Questions on a Minibinder for Gamma-glutamylcyclotransferase

The target is gamma-glutamylcyclotransferase from a Planctomycetota bacterium.

Target sequence: MELYFAYGSNLWTGQMHRRCPSTKVEAVAALQGYRLWFPVQSQRWGGGVASIAEDADSRVEGVLYRISWGDLKEMDRYEGVHVGMYRRVEVPVHVQEEVNSAWTYISRVDEGAPFPTTGDYIGTILRGAIEHGLSEGWIRFLKDFPVRDQRADP

Starting binder sequence: SEERIRRKFYEHLKRFLKSLQELNKQSGGLSDADKREVKSLISETKKLISILEEYQRNGQVSLLASVRQRVDTALARVMTFFAYLYGIDH

A model of the two together, with the target as the first chain:
């Protein structure tokens, strides 16, 4: 069993369990020295989808899943590893005061203009953030994140 | 810096070109429309790589805004196509 750090749409367990039904939530976690950004265009979501980039003054909140190697290989397919969209890397995540090594996915495209994200995509991340009880600051950051679609506000 | 941006764009385009060329060799399961899109993406990607190689050969530091826009557009086209074709969804 491996640890997988999710910060994008897989933060929501509804989606994560549809992809990998045997995964279990291990803990909430944070990755220091990274920032959230949207360098990848997705047809399914209609806009930019998440990656993370090194940024010494930032951090990213997410969740650790306990995942099998078989499911992690299947996740590589969802992330387009074979065609150079994302790469699977190990990162040091904090669970409270403890540091744990976990797998995560980072876009191979790390230069260029970011893509506007959509309310549906950020809303899925936000749903996961609320579900797991991520920090109030992170939830506010997601709620306030700029989106480009006609349904940005009720 | 401009030099770093040009090198990163070159690396991204080369990586995608390699994936597109492999797909083109093994395109038996693609529709005729998808086969045409692969060839179109290969052609555009090659043109942009050649433009960036000329910048390097000429020692040009700054990319024209039109070149940056064209690279951004091409990268977006490739990513959208791969996400469509392989069901990629982060």
């Amino acid at each position: 069993m491996e640890l997988y750090f999710a910060y994008g749409s897989n933060l929501w367990t509804g989606q994560m369990h549809r992809r990998c039904p045997s995964t279990k939530v291990e803990a909430v976690a944070a990755l220091q020295g990274y920032r959230l950004w949207f360098p990848v265009q997705s047809q399914r979501w209609g806009g930019g989808v998440a990656s993370i980039a090194e940024d010494a003054d930032s951090r990213v909140e997410g969740v650790l899943y306990r995942i099998s190697w078989g499911d992690l290989k299947e996740m590589d397919r969802y992330e387009g590893v074979h065609v150079g969209m994302y790469r699977r890397v190990e990162v040091p995540v904090h669970v409270q005061e403890e540091v744990n090594s976990a797998w995560t996915y980072i876009s191979r495209v790390d230069e260029g203009a970011p893509f506007p994200t959509t309310g549906d995509y950020i809303g899925t991340i936000l749903r996961g953030a609320i579900e797991h009880g991520l920090s109030e600051g992170w939830i506010r950051f997601l709620k306030d994140f700029p989106v480009r679609d006609q349904r940005a506000d009720p | 810096s401009e030099e770093r941006i040009r090198r990163k764009f070159y690396e991204h385009l080369k990586r995608f070109l390699k994936s597109l060329q492999e797909l083109n060799k093994q395109s038996g399961g693609l529709s005729d429309a998808d086969k045409r899109e692969v060839k179109s993406l290969i052609s555009e990607t090659k043109k942009l790589i050649s433009i960036l190689e000329e910048y390097q050969r000429n020692g040009q530091v700054s990319l024209l805004a039109s070149v940056r826009q064209r690279v951004d557009t091409a990268l977006a086209r490739v990513m959208t196509f791969f996400a469509y074709l392989y069901g990629i969804d982060h």

Every structure and every binding outcome below is computed by a structure prediction model; nothing here has been measured in an assay.

1. Give a verdict on p.Phe16Arg: tighter, looser, or same binding? Phe16 sits on the binder's first helix, where its ring packs against the target's Met85 and Val109.

Prediction: Much looser. The model no longer places this mutant on the target with any confidence, so no new contacts can be read. A likely reason is that a charged side chain is a poor replacement for an aromatic ring resting on Met85 and Val109. The starting design remains the parent.

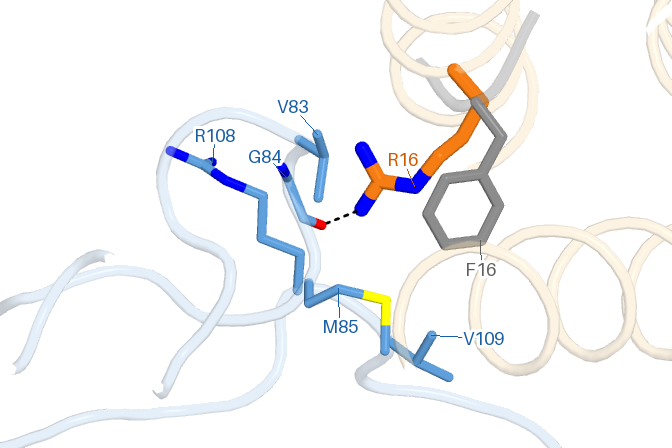
Close-up of p.Phe16Arg, with the old side chain in gray, the new one in orange and the target's Val83, Gly84, Met85, Arg108 and Val109 in blue. These views use one predicted model apiece and draw its polar contacts as dashes; the text goes by what most predictions agree on, which may be fewer bonds.

2. Would you keep the p.Ala76Arg mutant or drop it? Ala76 is on the binder's third helix and makes a small contact with the target's Phe115.

Prediction: Keep it; binding improves. Arg76 still packs against Phe115, and its side chain adds a hydrogen bond to the backbone of the target's Ala113. The gain comes despite losses on the first helix, including the salt bridge from the binder's Arg4 to the target's Glu111. Probably the longer, polar side chain finds a partner that alanine cannot reach. This mutant becomes the parent.

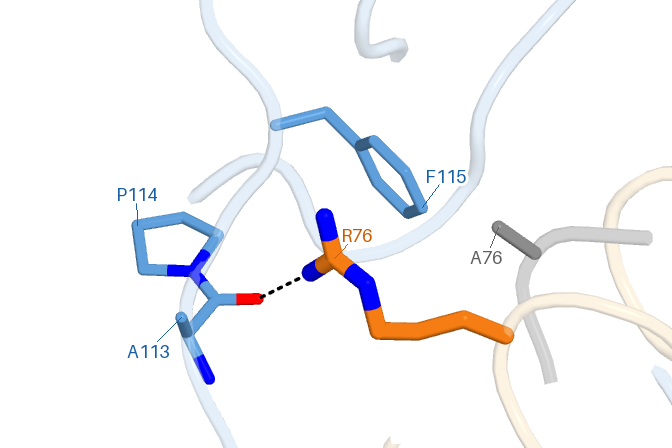
Close-up of p.Ala76Arg with the target's Ala113, Pro114 and Phe115.

3. True or false: the p.His12Ala/p.Asp89Gln mutant binds the target less tightly than the parent does. His12, on the first helix, packs against the target's Val109. Asp89, in the binder's C-terminal tail, forms salt bridges with the target's Arg19 and Arg44 and also contacts Trp45.

Prediction: True, it binds far less tightly. The model loses confidence in how the two proteins dock, so the new contacts are unknown. Glutamine has no charge to offer the two arginines, which may matter here, but the mutations arrive together and neither can be blamed alone. The parent is unchanged.

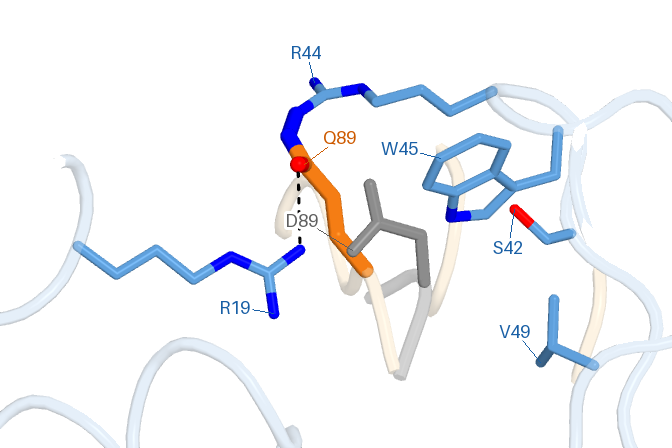
Close-up of p.Asp89Gln with the target's Arg19, Ser42, Arg44, Trp45 and Val49.

4. Give a verdict on p.His90Asn: tighter, looser, or same binding? His90 is the binder's last residue. Its side chain hydrogen-bonds to the target's Tyr7 and Glu79, its backbone bonds to Ser9 and Tyr121, and it packs against Tyr7, Ala50, Glu79 and Tyr86.

Prediction: Tighter. Asn90 keeps the bond to Tyr7 and the backbone bonds. It gives up the side-chain bond to Glu79 but gains one to the backbone of Ala50. Perhaps the smaller polar side chain simply suits this polar site better. The mutation is carried forward in a new parent.

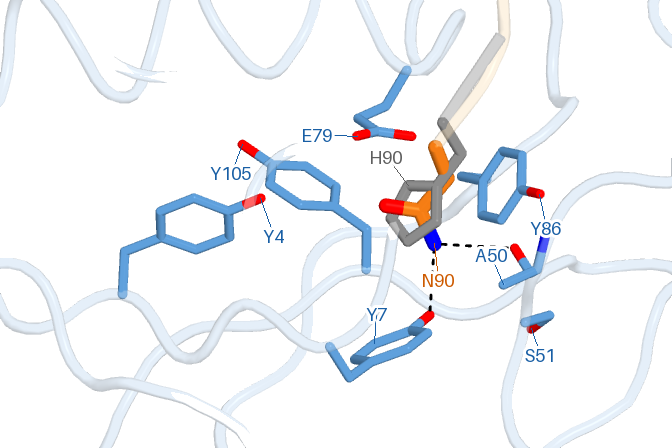
Close-up of p.His90Asn with the target's Tyr4, Tyr7, Ala50, Ser51, Glu79, Tyr86 and Tyr105.

5. Would you keep the p.Phe82Trp mutant or drop it? Phe82 lies on the third helix, with its ring against the target's Val83 and Met85.

Prediction: Drop it; binding suffers badly. Trp82 still touches both residues and even gains a hydrogen bond to the backbone of Val83. Elsewhere, though, the binder's His12 loses its bond to the target's Glu111, and Arg15 loses its bond to the backbone of Gly84. The larger ring may be too bulky for the site and disturb its surroundings. The parent stays.

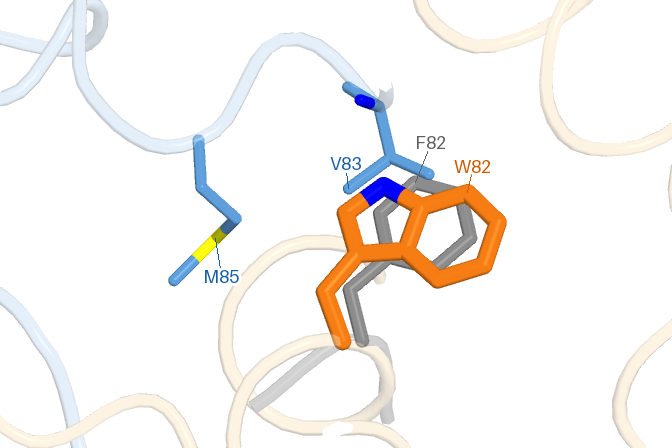
Close-up of p.Phe82Trp with the target's Val83 and Met85.

6. True or false: the p.Ile5Leu/p.Asp72Leu mutant binds the target less tightly than the parent does. Ile5, on the first helix, has no steady contact with the target, and Asp72, on the third, only grazes Gly112.

Prediction: False; it binds more tightly. Leu72 now packs against the target's Glu111, while Leu5 makes only a marginal contact with that same residue. Removing the negative charge of Asp72 from the neighborhood of Glu111 may help, but the two mutations are not tested apart. Both enter the new parent.

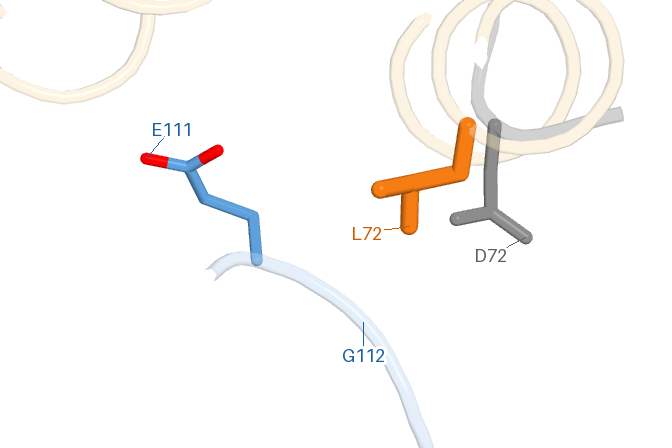
Close-up of p.Asp72Leu with the target's Glu111 and Gly112.

7. Give a verdict on p.Asn58Lys: tighter, looser, or same binding? Asn58 is on the second helix and has no steady contact with the target.

Prediction: Same, or nearly so. Lys58 has no steady contact either. The only change noted is a hydrogen bond regained by the binder's Arg15 to the backbone of the target's Gly84. A position this far from the target probably has little direct say in binding. The parent is kept.

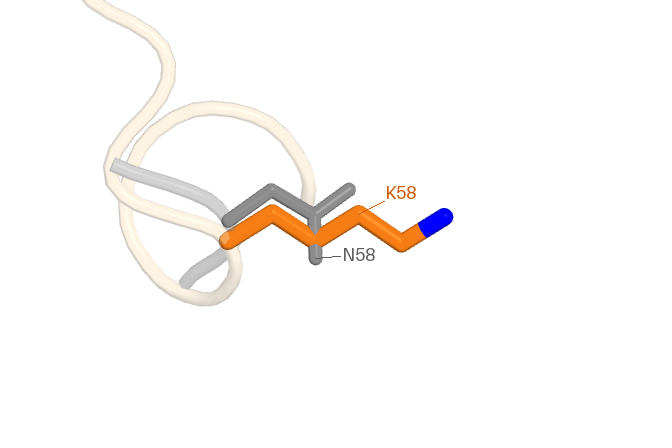
Close-up of p.Asn58Lys, where no target residue is close enough to be drawn.

8. Would you keep the p.Leu72Arg mutant or drop it? Leu72, on the third helix, packs against the target's Glu111.

Prediction: Drop it; binding suffers. Arg72 does form a salt bridge with Glu111, but the binder's Lys8 loses its own salt bridge to that residue and His12 loses its hydrogen bond there. The new arginine may be competing for an acid that is already well served. The parent keeps Leu72.

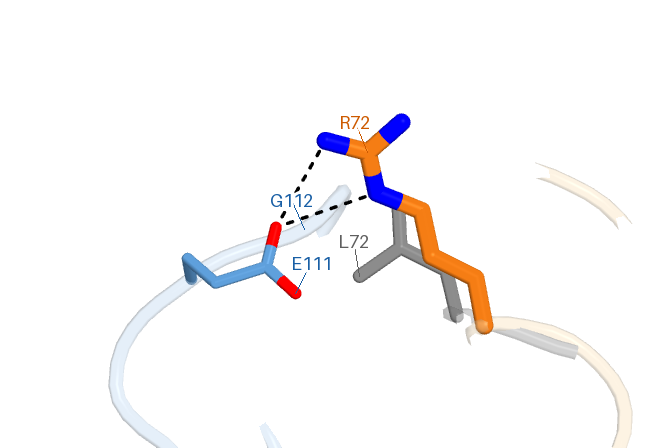
Close-up of p.Leu72Arg with the target's Glu111 and Gly112.

9. True or false: the p.Tyr84Met mutant binds the target less tightly than the parent does. Tyr84, toward the end of the third helix, makes only a slight contact with the target's Gln43.

Prediction: False; binding is roughly equal. Met84 packs more fully against Gln43, yet this brings no clear gain. The contact seems to be a minor one, whichever side chain makes it. The parent stands.

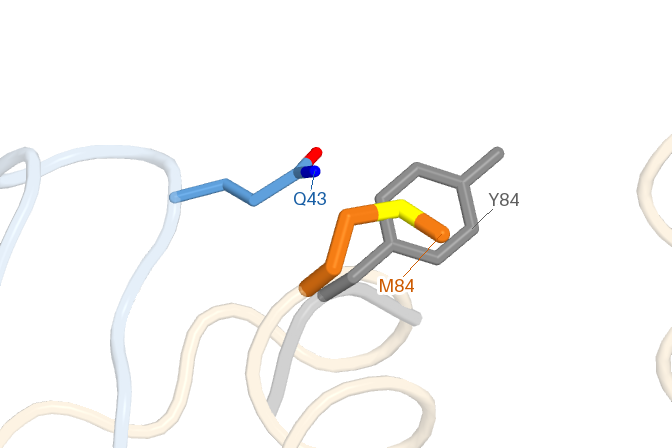
Close-up of p.Tyr84Met with the target's Gln43.

10. Give a verdict on p.Ile88Tyr: tighter, looser, or same binding? Ile88, in the C-terminal tail, packs against the target's Glu79, Gly80, Met85 and Tyr86.

Prediction: Much looser. Tyr88 gains contacts with His82 and Val83, including a hydrogen bond to His82, but no longer packs against Tyr86. On the first helix, Lys8 and His12 lose their bonds to the target's Glu111, and Phe16 loses Val109. The bulkier ring may force a shift that costs more than its new contacts repay. The parent is unchanged.

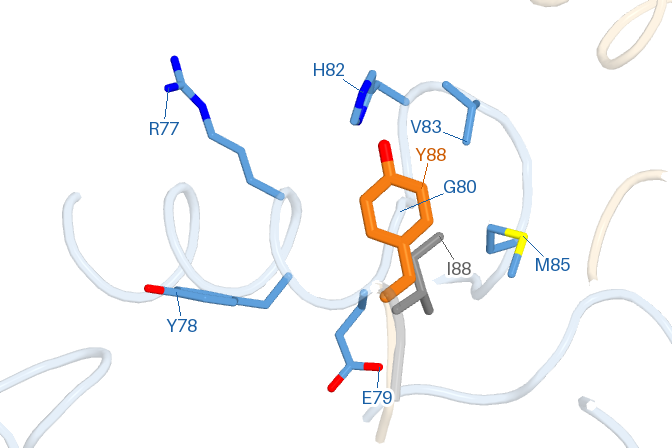
Close-up of p.Ile88Tyr with the target's Arg77, Tyr78, Glu79, Gly80, His82, Val83 and Met85.

11. Would you keep the p.Ser19Ile/p.Ile88Tyr mutant or drop it? Ser19, on the first helix, packs against the target's Val83 and hydrogen-bonds to its backbone; Ile88 makes the tail contacts described in the previous question.

Prediction: Drop it; binding suffers badly. Ile19 keeps the packing but loses the hydrogen bond, and Tyr88 now touches Gly80, Val83 and Met85. The salt bridge from Lys8 to Glu111 disappears again. Since p.Ile88Tyr alone is already predicted to be very harmful, the effect of p.Ser19Ile remains unknown. The parent stays.

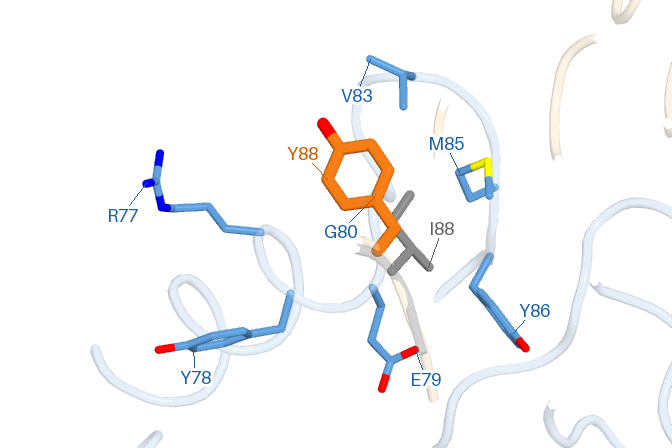
Close-up of p.Ile88Tyr in the double mutant, with the target's Arg77, Tyr78, Glu79, Gly80, Val83, Met85 and Tyr86.

12. True or false: the p.Phe82Leu mutant binds the target less tightly than the parent does. Phe82 packs against the target's Val83 and Met85.

Prediction: False; binding is roughly equal. Leu82 holds on to Met85 but not Val83, while the binder's Phe16 picks up packing against Met85. A hydrophobic side chain here seems to be enough without an aromatic ring. With no clear gain, the parent keeps Phe82.

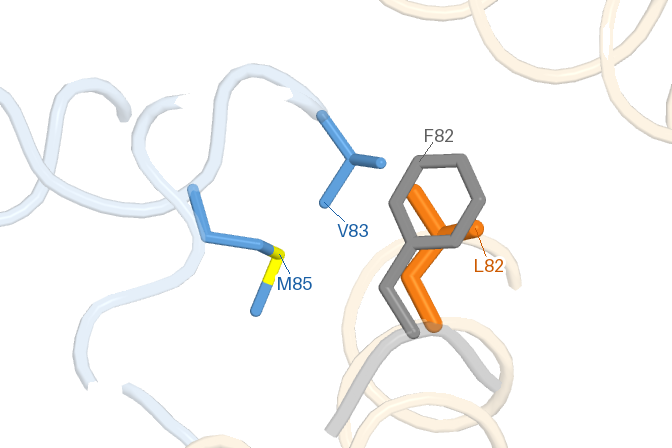
Close-up of p.Phe82Leu with the target's Val83 and Met85.

13. Give a verdict on p.Gly87Gln: tighter, looser, or same binding? Gly87, in the tail, makes slight contact with the target's Tyr78.

Prediction: Same, within what the model can distinguish. Gln87 adds only faint contacts with the target's Arg19 and Arg44, probably too weak to matter. The parent remains.

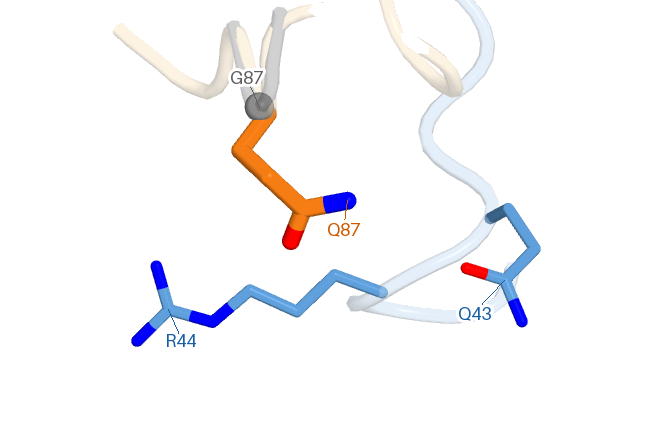
Close-up of p.Gly87Gln with the target's Gln43 and Arg44.

14. Would you keep the p.Phe82Met mutant or drop it? The parent's Phe82 again starts out against the target's Val83 and Met85.

Prediction: Either way; binding doesn't shift noticeably. Met82 packs against the same two residues, and the binder's Phe16 gains contact with Met85. Methionine is also hydrophobic, which probably explains why it can stand in. The parent is not replaced.

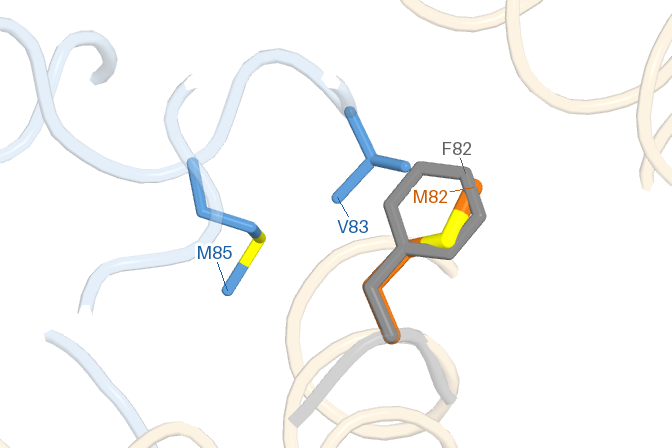
Close-up of p.Phe82Met with the target's Val83 and Met85.

15. True or false: the p.Asp89Glu mutant binds the target less tightly than the parent does. Asp89 forms salt bridges with the target's Arg19 and Arg44, contacts Trp45 through packing and a hydrogen bond, and makes a backbone bond to Ser9.

Prediction: False; binding is roughly equal. Glu89 reproduces all of these contacts, likely because it carries the same negative charge. The parent keeps Asp89.

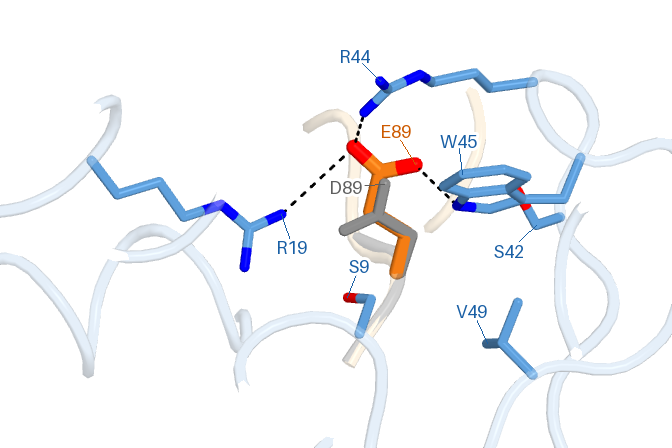
Close-up of p.Asp89Glu with the target's Ser9, Arg19, Ser42, Arg44, Trp45 and Val49.

16. Give a verdict on p.Phe82Ser: tighter, looser, or same binding? Phe82 is once more the residue packed on the target's Val83 and Met85.

Prediction: Much looser. Ser82 touches only Met85. On the first helix, Phe9 and His12 lose contacts with the target's Glu111, and Phe16 loses Val109. A small polar side chain probably fills this hydrophobic spot poorly. The parent is retained.

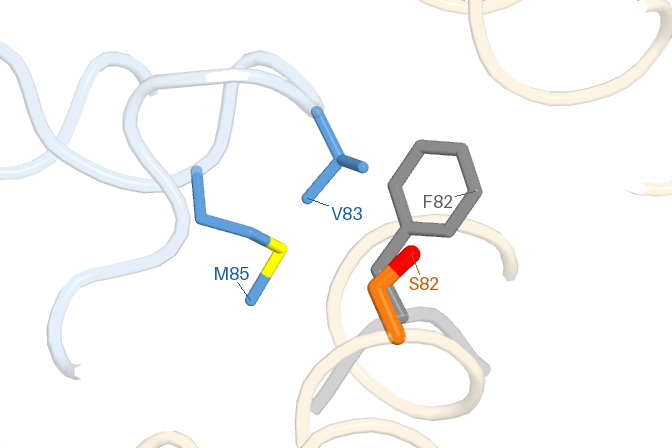
Close-up of p.Phe82Ser with the target's Val83 and Met85.

17. Would you keep the p.Arg4Lys mutant or drop it? Arg4, near the start of the first helix, has no steady contact with the target in the parent.

Prediction: Either way; binding doesn't shift noticeably. Lys4 has no steady contact either, and the positive charge is preserved. The parent stays as it is.

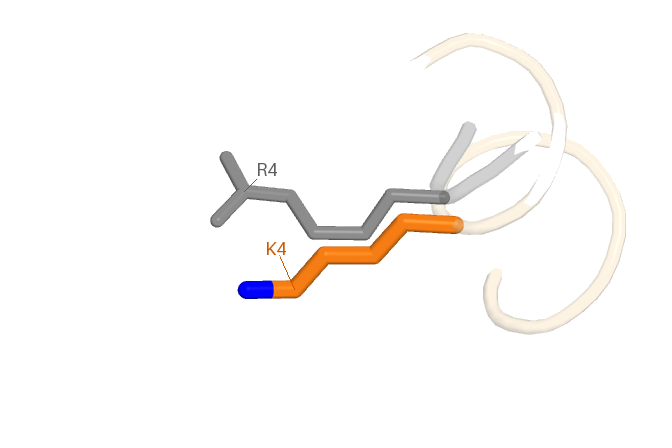
Close-up of p.Arg4Lys, where no target residue is close enough to be drawn.

18. True or false: the p.Arg15Gln/p.Phe82Leu mutant binds the target less tightly than the parent does. Arg15, on the first helix, packs against the target's Gly84 and Arg108, with its positive charge close to that of Arg108; Phe82 packs against Val83 and Met85.

Prediction: False; binding is roughly equal. Gln15 still packs against Arg108, and Leu82 keeps both of its neighbors. Removing the like charge brings no visible benefit, at least alongside p.Phe82Leu. The parent is not replaced.

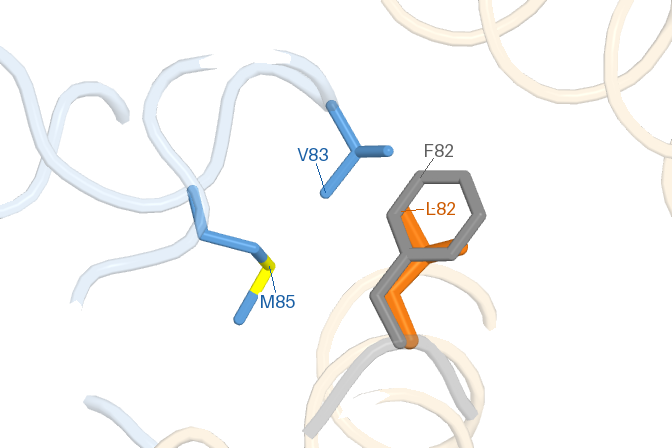
Close-up of p.Phe82Leu in the double mutant, with the target's Val83 and Met85.

The best design is therefore the parent set by p.Ile5Leu/p.Asp72Leu, which also carries p.Ala76Arg and p.His90Asn. Its predicted binding is far better than that of the starting design.

Final binder sequence: SEERLRRKFYEHLKRFLKSLQELNKQSGGLSDADKREVKSLISETKKLISILEEYQRNGQVSLLASVRQRVLTALRRVMTFFAYLYGIDN

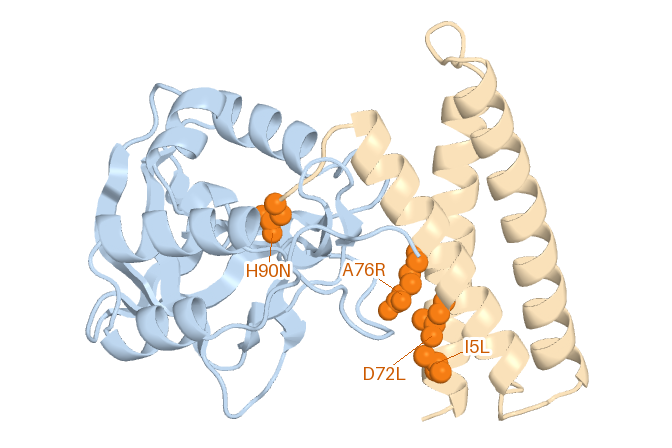
The whole final complex, with the target in pale blue, the binder in pale orange and the side chains that differ from the start as orange spheres.

What does this target want from a binder? The predictions favor a hydrophobic patch facing Val83, Met85 and Val109. Position 16 should stay aromatic rather than become arginine, the only replacement tried. Position 82 accepts phenylalanine, leucine or methionine, but not bulky tryptophan or small, polar serine. Position 88 favors isoleucine over tyrosine.

In the tail, position 89 favors an acid facing Arg19 and Arg44. Aspartate and glutamate serve equally, while the failure of glutamine is clouded by the simultaneous loss of His12. Position 90 favors asparagine over histidine.

On the third helix, arginine at position 76 is favored over alanine. Leucine at 72 is favored over arginine; its advantage over aspartate is less certain, because p.Ile5Leu came with it. Near Glu111, then, an added positive charge is not automatically useful.

The single mutations tried at positions 4, 58, 84 and 87 make little predicted difference, so effort is better spent elsewhere. Above all, avoid placing charge, excess bulk or a small polar group where the hydrophobic contacts sit.